Nanobody substitutions against a bacterial leucine-rich repeat protein

The site on this bacterial leucine-rich repeat domain-containing protein posed a mixed chemical problem. Its strands and loops were crowded with tyrosines and interspersed with acidic side chains, so a binder had to fit against aromatic rings while also accommodating hydroxyls and negative charge. All structures and binding changes described here came from a computational model of the interface, and none was measured.

Target sequence: MPYIQEPIPVVSDPPMREWYMLQLPWSGEVTEIRRLNMPDLQELYCDGNPLTDLPWDELQNLYYLSVYDCAFVTLELWQMPNLYSCYAGDNYDLETVDAHDMPNLGDIDVYYCQSLTTLDISGCTNLGYIYAYGCAFDEAMVDQLLADLVANGTTGGYLRINSGTSAPPSDPDGLALKAILIDRGWSIYHN

Starting nanobody sequence: QVQLVESGGGLVQAGGSLRLSCAASGSTSNILHMGWYRQAPGKERELVAAINVRSGKPYYADSVKGRFTISRDNAKNTVYLQMNSLKPEDTAVYYCAAAEEYSHIEYWGQGTQVTVSS

Modelled complex:
């Protein structure tokens, strides 16, 4: 058995005032984080590592997560109840993102997640910045994103779902949802 | 290449209000988030509030929800923290911070003292 089956732990010395954030090197080498021992961690940057999982039960105070260019297949963001911002672009194998009922979530970035078919943003009443450039959503998913944003009630937001192979909103149902959001001050960019 | 200048700190009685300002200058086009951290004597630095400067959507720490409001003026590259119903436990040095969208580079102000007396 390869010795690398054990996680590479990221463990700080006893907590210090400046350990509100942790940034891993963009190394391509970290495959697992089993235990952080940083219960007050607010910001976590794991970009450029082939991670498929995180110790979600240790991230309860996290407000900012960046996992660009990782190897996630699923992201169940609801496990982080205080999360405000999630950057998960370039996760080429990412199929689902579940952010349901996250009242603090303000940003989500899934830029170039070319396998992503499901993005659940229902109940995200503070979500105002969705960057999904270069994806491959079908018409039903595009319409569902617009419907969720309408139901969420947020105003003045920014939705980018253009480029890649994403479908345009359906005519007339998706376009009617878009019109509601435009009246609420949303900027919406689609194919 | 971003500079942050805070103002508005001071001494105030419990129950009072203060308004902090943070003006950003320099190469600000890649800044997506701005916000406020605070550090009280003998405590770790903690996030107070943040805002996405494109969407205006805020985040508040539980200890300040309902009392503090973060806002932005993009024409001035400035964020504000309106601090109402101040308590002695809000006493701290308050730091403005800004973060770039993709590089995650953070910029910090020098800090401004807020003191709430009982």
């Amino acid at each position: 058995m390869p010795y690398i089956q054990e996680p590479i732990p990221v463990v700080s010395d006893p907590p210090m005032r400046e350990w509100y954030m942790l940034q891993l090197p963009w190394s391509g080498e970290v495959t697992e984080i089993r235990r952080l021992n940083m219960p007050d961690l607010q910001e976590l940057y794991c970009d450029g590592n082939p991670l498929t999982d995180l110790p979600w039960d240790e991230l309860q105070n996290l407000y900012y997560l960046s996992v660009y260019d990782c190897a996630f297949v699923t992201l169940e963001l609801w496990q982080m109840p205080n999360l405000y911002s999630c950057y998960a672009g370039d996760n080429y194998d990412l199929e689902t993102v579940d952010a349901h009922d996250m009242p603090n979530l303000g940003d989500i970035d899934v830029y170039y997640c070319q396998s992503l078919t499901t993005l659940d943003i229902s109940g995200c009443t503070n979500l105002g910045y969705i960057y999904a450039y270069g994806c491959a959503f079908d018409e039903a998913m595009v319409d569902q994103l617009l419907a969720d944003l309408v139901a969420n009630g947020t105003t003045g937001g920014y939705l980018r779902i253009n480029s890649g192979t994403s479908a345009p909103p359906s005519d007339p149902d998706g376009l009617a949802l878009k019109a509601i959001l435009i009246d609420r001050g949303w900027s919406i960019y689609h194919n | 290449q971003v500079q942050l200048v805070e103002s508005g700190g001071g001494l105030v009685q419990a129950g009072g209000s203060l308004r902090l300002s943070c003006a950003a200058s320099g190469s600000t086009s890649n800044i997506l988030h701005m916000g406020w951290y605070r550090q009280a004597p003998g405590k770790e630095r903690e996030l107070v509030a943040a805002i996405n400067v494109r969407s205006g959507k805020p985040y508040y720490a539980d200890s300040v929800k309902g009392r503090f409001t973060i806002s932005r003026d993009n024409a001035k590259n400035t964020v504000y923290l309106q601090m109402n119903s101040l308590k002695p436990e809000d006493t701290a040095v308050y730091y403005c911070a800004a973060a770039e969208e993709y590089s995650h580079i953070e910029y910090w102000g020098q800090g401004t003292q807020v003191t709430v007396s009982s």

Residues were numbered sequentially along each chain, without an antibody numbering scheme. Each variant carried one substitution and was compared with the template, the best design at that point.

The H33Y variant, in CDR1, came out as a far worse binder in the prediction. The binder's H33 had rested against target Y84 and hydrogen-bonded to target D107. With tyrosine there, the model could not place the nanobody reliably. The longer side chain may have been unable to fit while reproducing the imidazole's hydrogen bond. Histidine was retained.

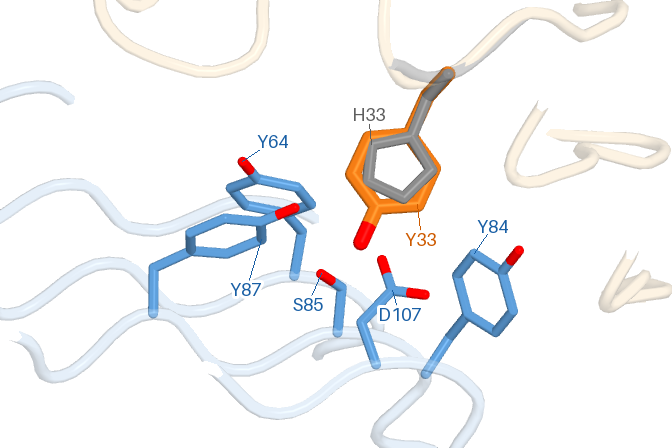
H33Y laid onto the template's pose, with the old side chain in gray, the new one in orange and target Y64, Y84, Y87 and D107 in blue. Only one of the repeated predictions is pictured each time, with dashes for its possible hydrogen bonds; the text counts only contacts that most of the models share.

Predicted affinity following E101V, in CDR3, was about unchanged. The glutamate had hydrogen-bonded to target Y129 but sat near the like charge of target D109. Valine made no consistent contact. Elsewhere, binder R54 lost its hydrogen bond to Y129, and binder E44 replaced Y37 and W108 against target Y20. Relief of the repulsion may have offset the lost bonds. The template stayed as it was.

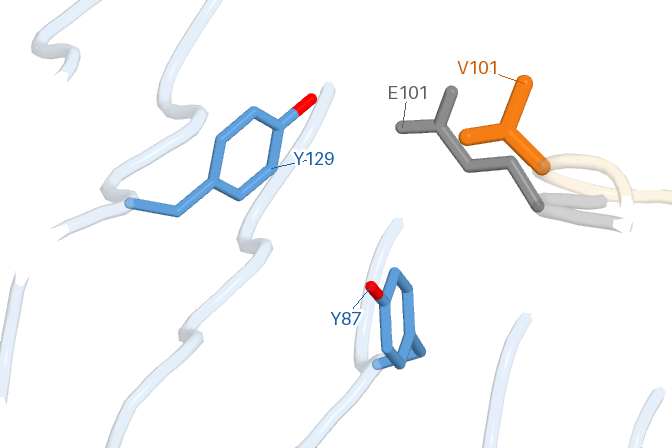
E101V beside target Y87 and Y129.

Binding-wise, the E106K variant was predicted to be improved. This CDR3 glutamate had hydrogen-bonded to target Y20 while lying close to another carboxylate, target E43. Lysine formed a salt bridge with E43 and a hydrogen bond to target Y45. Binder Y102 also gained a hydrogen bond to target Y131, while binder W108 lost contact with Y20. Turning repulsion into attraction was the likeliest source of the gain, and this variant became the template.

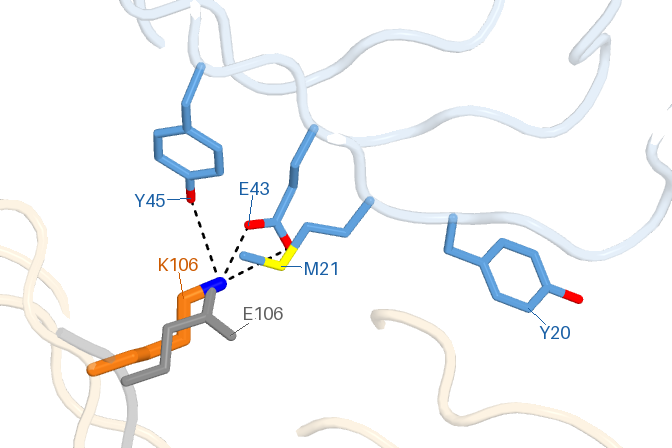
E106K with target Y20, E43 and Y45.

The Y59D variant was built from that template and was modelled as by far the weaker binder. In CDR2, Y59 had lain against target Y63, Y84 and N104. The aspartate variant yielded no trustworthy pose. A short carboxylate would cover those rings poorly and be costly to shield from water, which could explain the result. It was dropped.

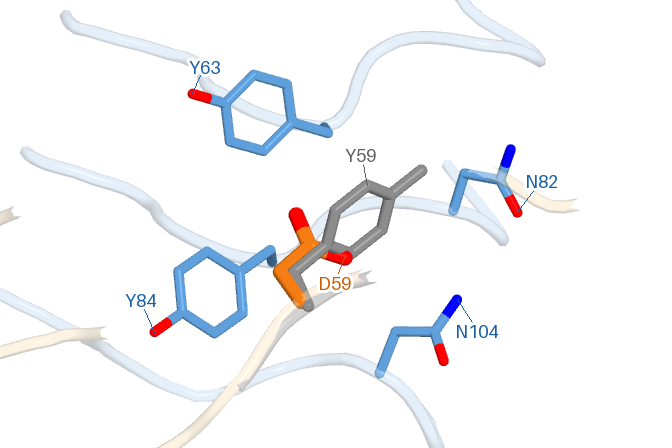
Y59D laid onto the template's pose, near target Y63, Y84 and N104.

S55W, also in CDR2, was computed to be a far worse binder. The small serine had sat against target G128, whereas tryptophan lay on target Y129 and G157. Over in CDR3, binder Y102 lost both its packing and its hydrogen bond with target Y131, and binder H104 came away from target Y64. This suggested that making room for the indole disturbed the fit well beyond its own loop. Serine was kept.

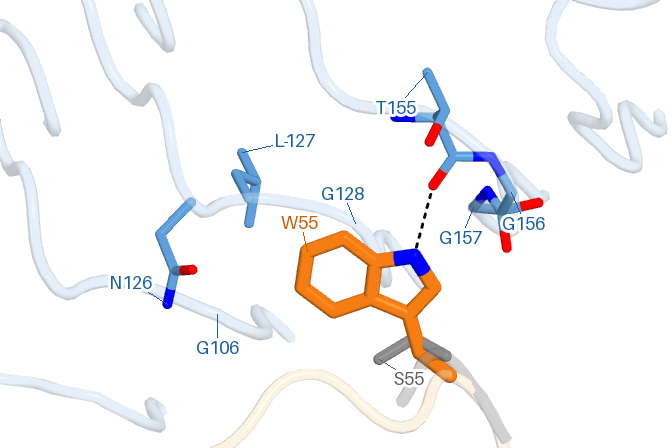
S55W among target G128, T155, G156 and G157.

Modelled affinity following Y102L, in CDR3, turned out about the same. Tyrosine had packed against target Y131 and hydrogen-bonded to it, while leucine only grazed target D109. The Y131 contacts apparently contributed little on balance. The substitution was not carried forward.

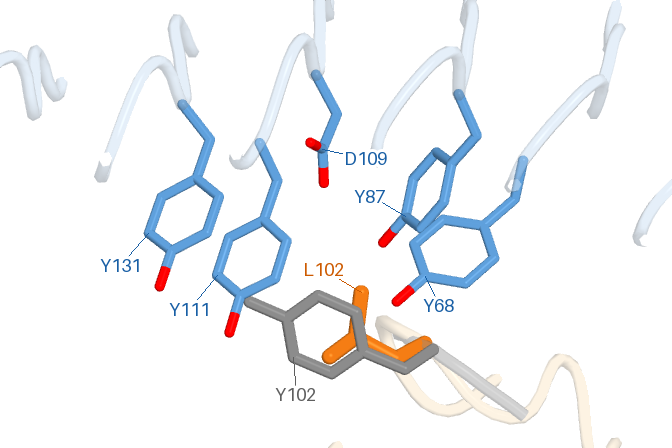
Y102L near target D109, Y111 and Y131.

In predicted binding, the L32F variant was essentially unchanged. Leucine and phenylalanine at this CDR1 position both lay against target Y87 and Y129, though the variant lacked the hydrogen bond from binder Y102 to target Y131. Either hydrophobic side chain seemed able to cover these rings, with no evident advantage to being aromatic. Leucine stayed.

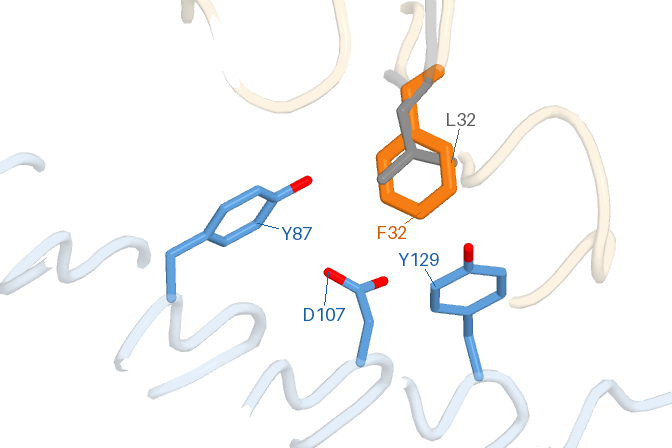
L32F beside target Y87, D107 and Y129.

The A50V variant, made in CDR2 of the same template, was predicted to be neither stronger nor weaker. Alanine had only just reached target Y63 and Y84, and valine packed against both. The extra methyl groups evidently fitted, but the contacts did not explain why the closer packing brought no benefit. Alanine was retained.

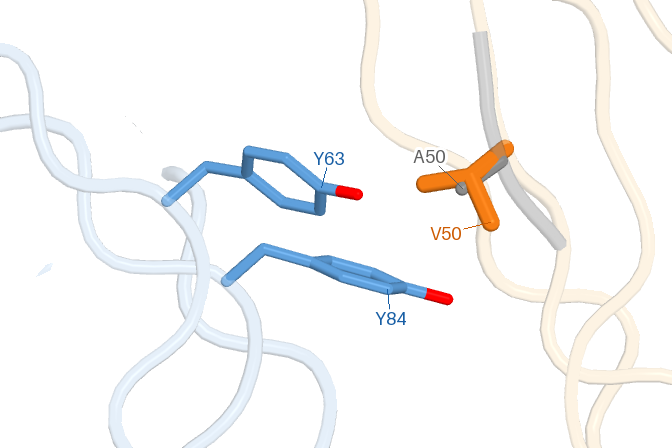
A50V next to target Y63 and Y84.

Y59V emerged from the calculation as a better binder. Valine kept the tyrosine's contacts with target Y63, Y84 and N104, and binder H33 gained packing against target Y64. Three hydrogen bonds disappeared: binder Y37 to target Y63, binder Y102 to target Y131, and binder H104 to target Y64. A compact hydrophobic group may have let the surfaces settle together more favorably. Read alongside Y59D, this suggested that the position needed nonpolar character and could do without a ring. The variant, carrying E106K + Y59V, became the template.

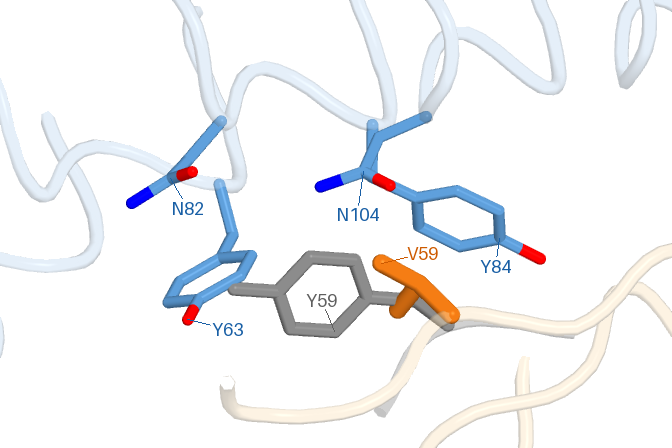
Y59V with target Y63, N82, Y84 and N104.

Predicted affinity following S55R was much lower. Where serine had touched target G128, arginine reached to target G157 and Y158 and hydrogen-bonded to target S187. Neighboring binder R54 lost its packing on target Y129. Tryptophan and arginine differ greatly in chemistry, so their shared bulk was the probable problem beside these glycine-rich loops, and the new contacts did not compensate. Serine was again kept.

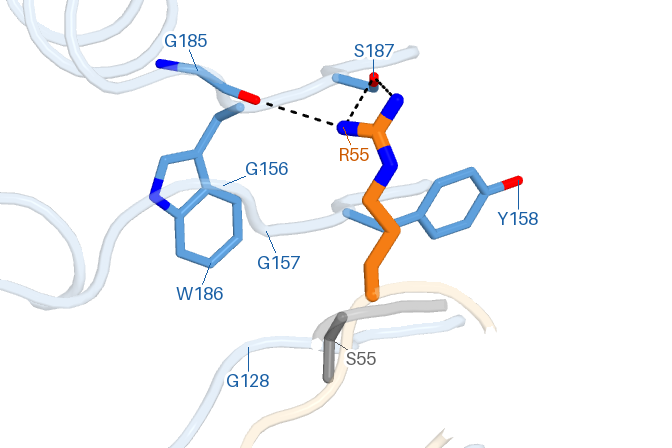
S55R with target G128, G157, Y158 and S187.

For binding, the H104E variant was modelled as severely impaired. In the template, this CDR3 histidine nestled among target Y45, S66, Y68 and Y87 and hydrogen-bonded to target D47 and S66. Glutamate kept the Y45 contact and bonded to target Q23, but lost the rest and brought its charge close to D47. Binder H33 also left target Y64, and framework residues Y37 and R45 left target Y20. Repulsion and the loss of a well-fitted ring probably both contributed. The variant was discarded.

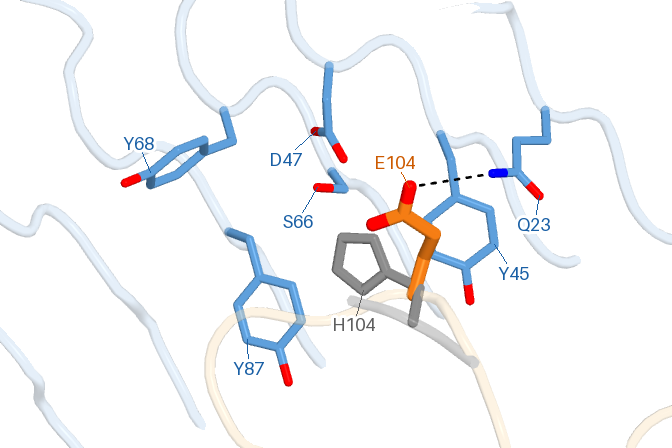
H104E among target Q23, Y45, D47, S66, Y68 and Y87.

The Y102F variant was built from the same template and was expected to bind about equally well. In this background, binder Y102 lay against target Y68 and Y111. Phenylalanine lay against target Y131 instead, and binder E101 gained packing on target Y129. The hydroxyl appeared dispensable, with the ring able to trade one tyrosine partner for another. The template was unchanged.

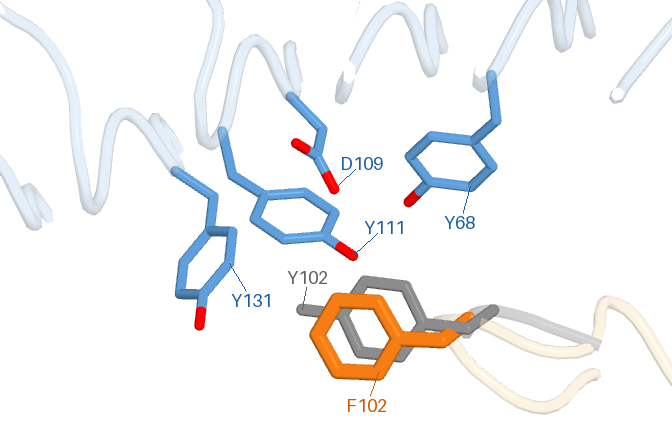
Y102F near target Y68, Y111 and Y131.

Y102P registered as a roughly neutral change in the prediction. Proline kept the contact with target Y68 but not with Y111. Binder E101 lost both its hydrogen bond to target Y129 and its unfavorable proximity to target D109, and binder H104 lost contact with target Y87. The loop seemed to tolerate even a constrained backbone here, perhaps because these changes balanced. Proline was not adopted.

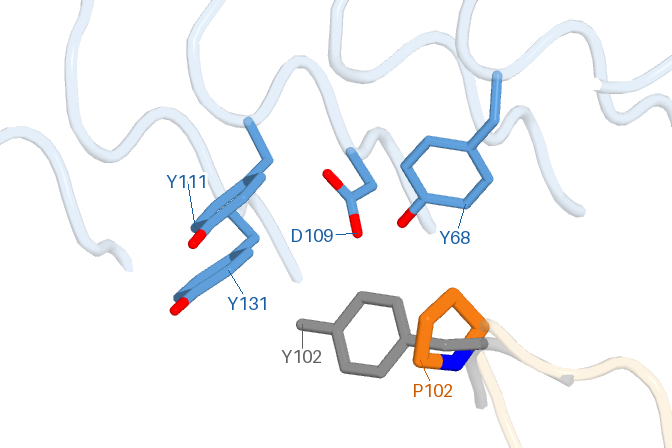
Y102P beside target Y68, D109 and Y111.

Computed affinity following Y102L, now on the E106K + Y59V template, was again about unchanged. Leucine retained the tyrosine's packing against target Y68 and gave up Y111. With aromatic, aliphatic and cyclic replacements all neutral, the position appeared to depend little on any one contact. Tyrosine remained.

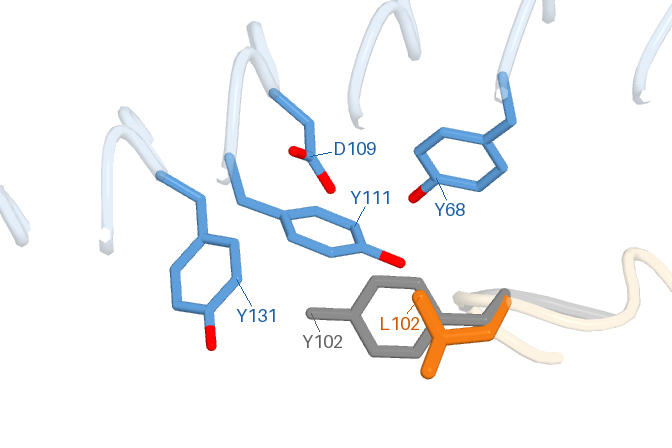
Y102L on the E106K + Y59V template, near target Y68 and Y111.

Binding-wise, the R54N variant was predicted to be much like the template. Arginine and asparagine at this CDR2 position both rested on target Y129, and binder E101 gained packing against the same ring. Neither arginine's length nor its charge seemed necessary for that contact. The substitution was not kept.

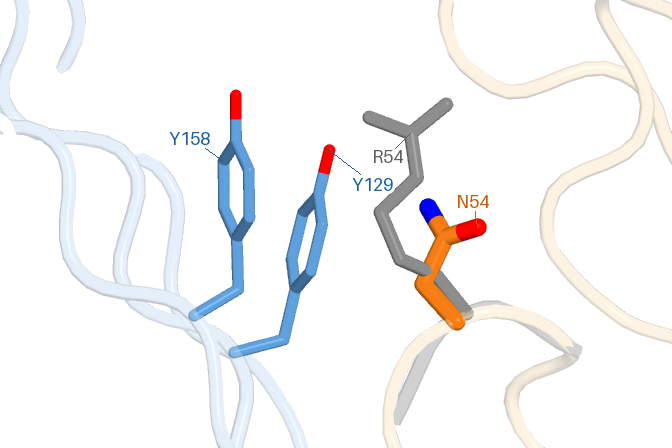
R54N beside target Y129 and Y158.

The best design overall was E106K + Y59V. It was predicted to bind far better than the starting nanobody, and its interface was modelled with confidence.

Final sequence: QVQLVESGGGLVQAGGSLRLSCAASGSTSNILHMGWYRQAPGKERELVAAINVRSGKPVYADSVKGRFTISRDNAKNTVYLQMNSLKPEDTAVYYCAAAEEYSHIKYWGQGTQVTVSS

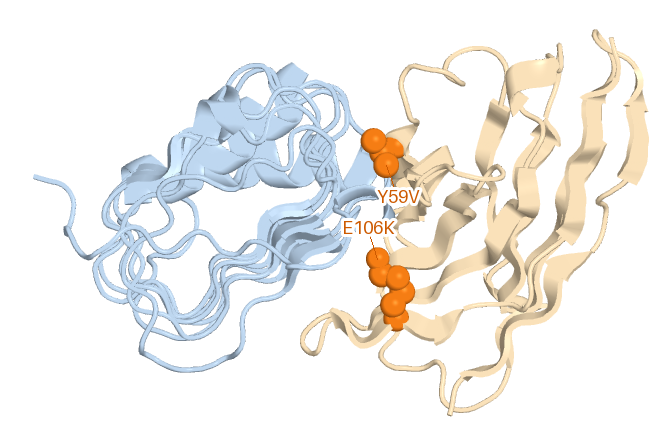
The whole final complex, with the target in pale blue, the binder in pale orange and the side chains of V59 and K106 as orange spheres.

Taken together, the predictions favored a binder with a positive side chain at 106 to pair with target E43, and a compact hydrophobic one at 59 against target Y63, Y84 and N104. They favored keeping histidine at 33, by target Y84 and D107, and at 104, by target D47 and S66. Each histidine combined packing against tyrosines with a hydrogen bond to an aspartate, although only one replacement was tried for each. Position 55 was best left small against target G128. Binder positions 32, 50, 54, 101 and 102 accepted the substitutions tried without a predicted gain. The features to avoid were acidic side chains at 59, 104 and 106, tyrosine at 33 and bulk at 55, even where that bulk made new contacts.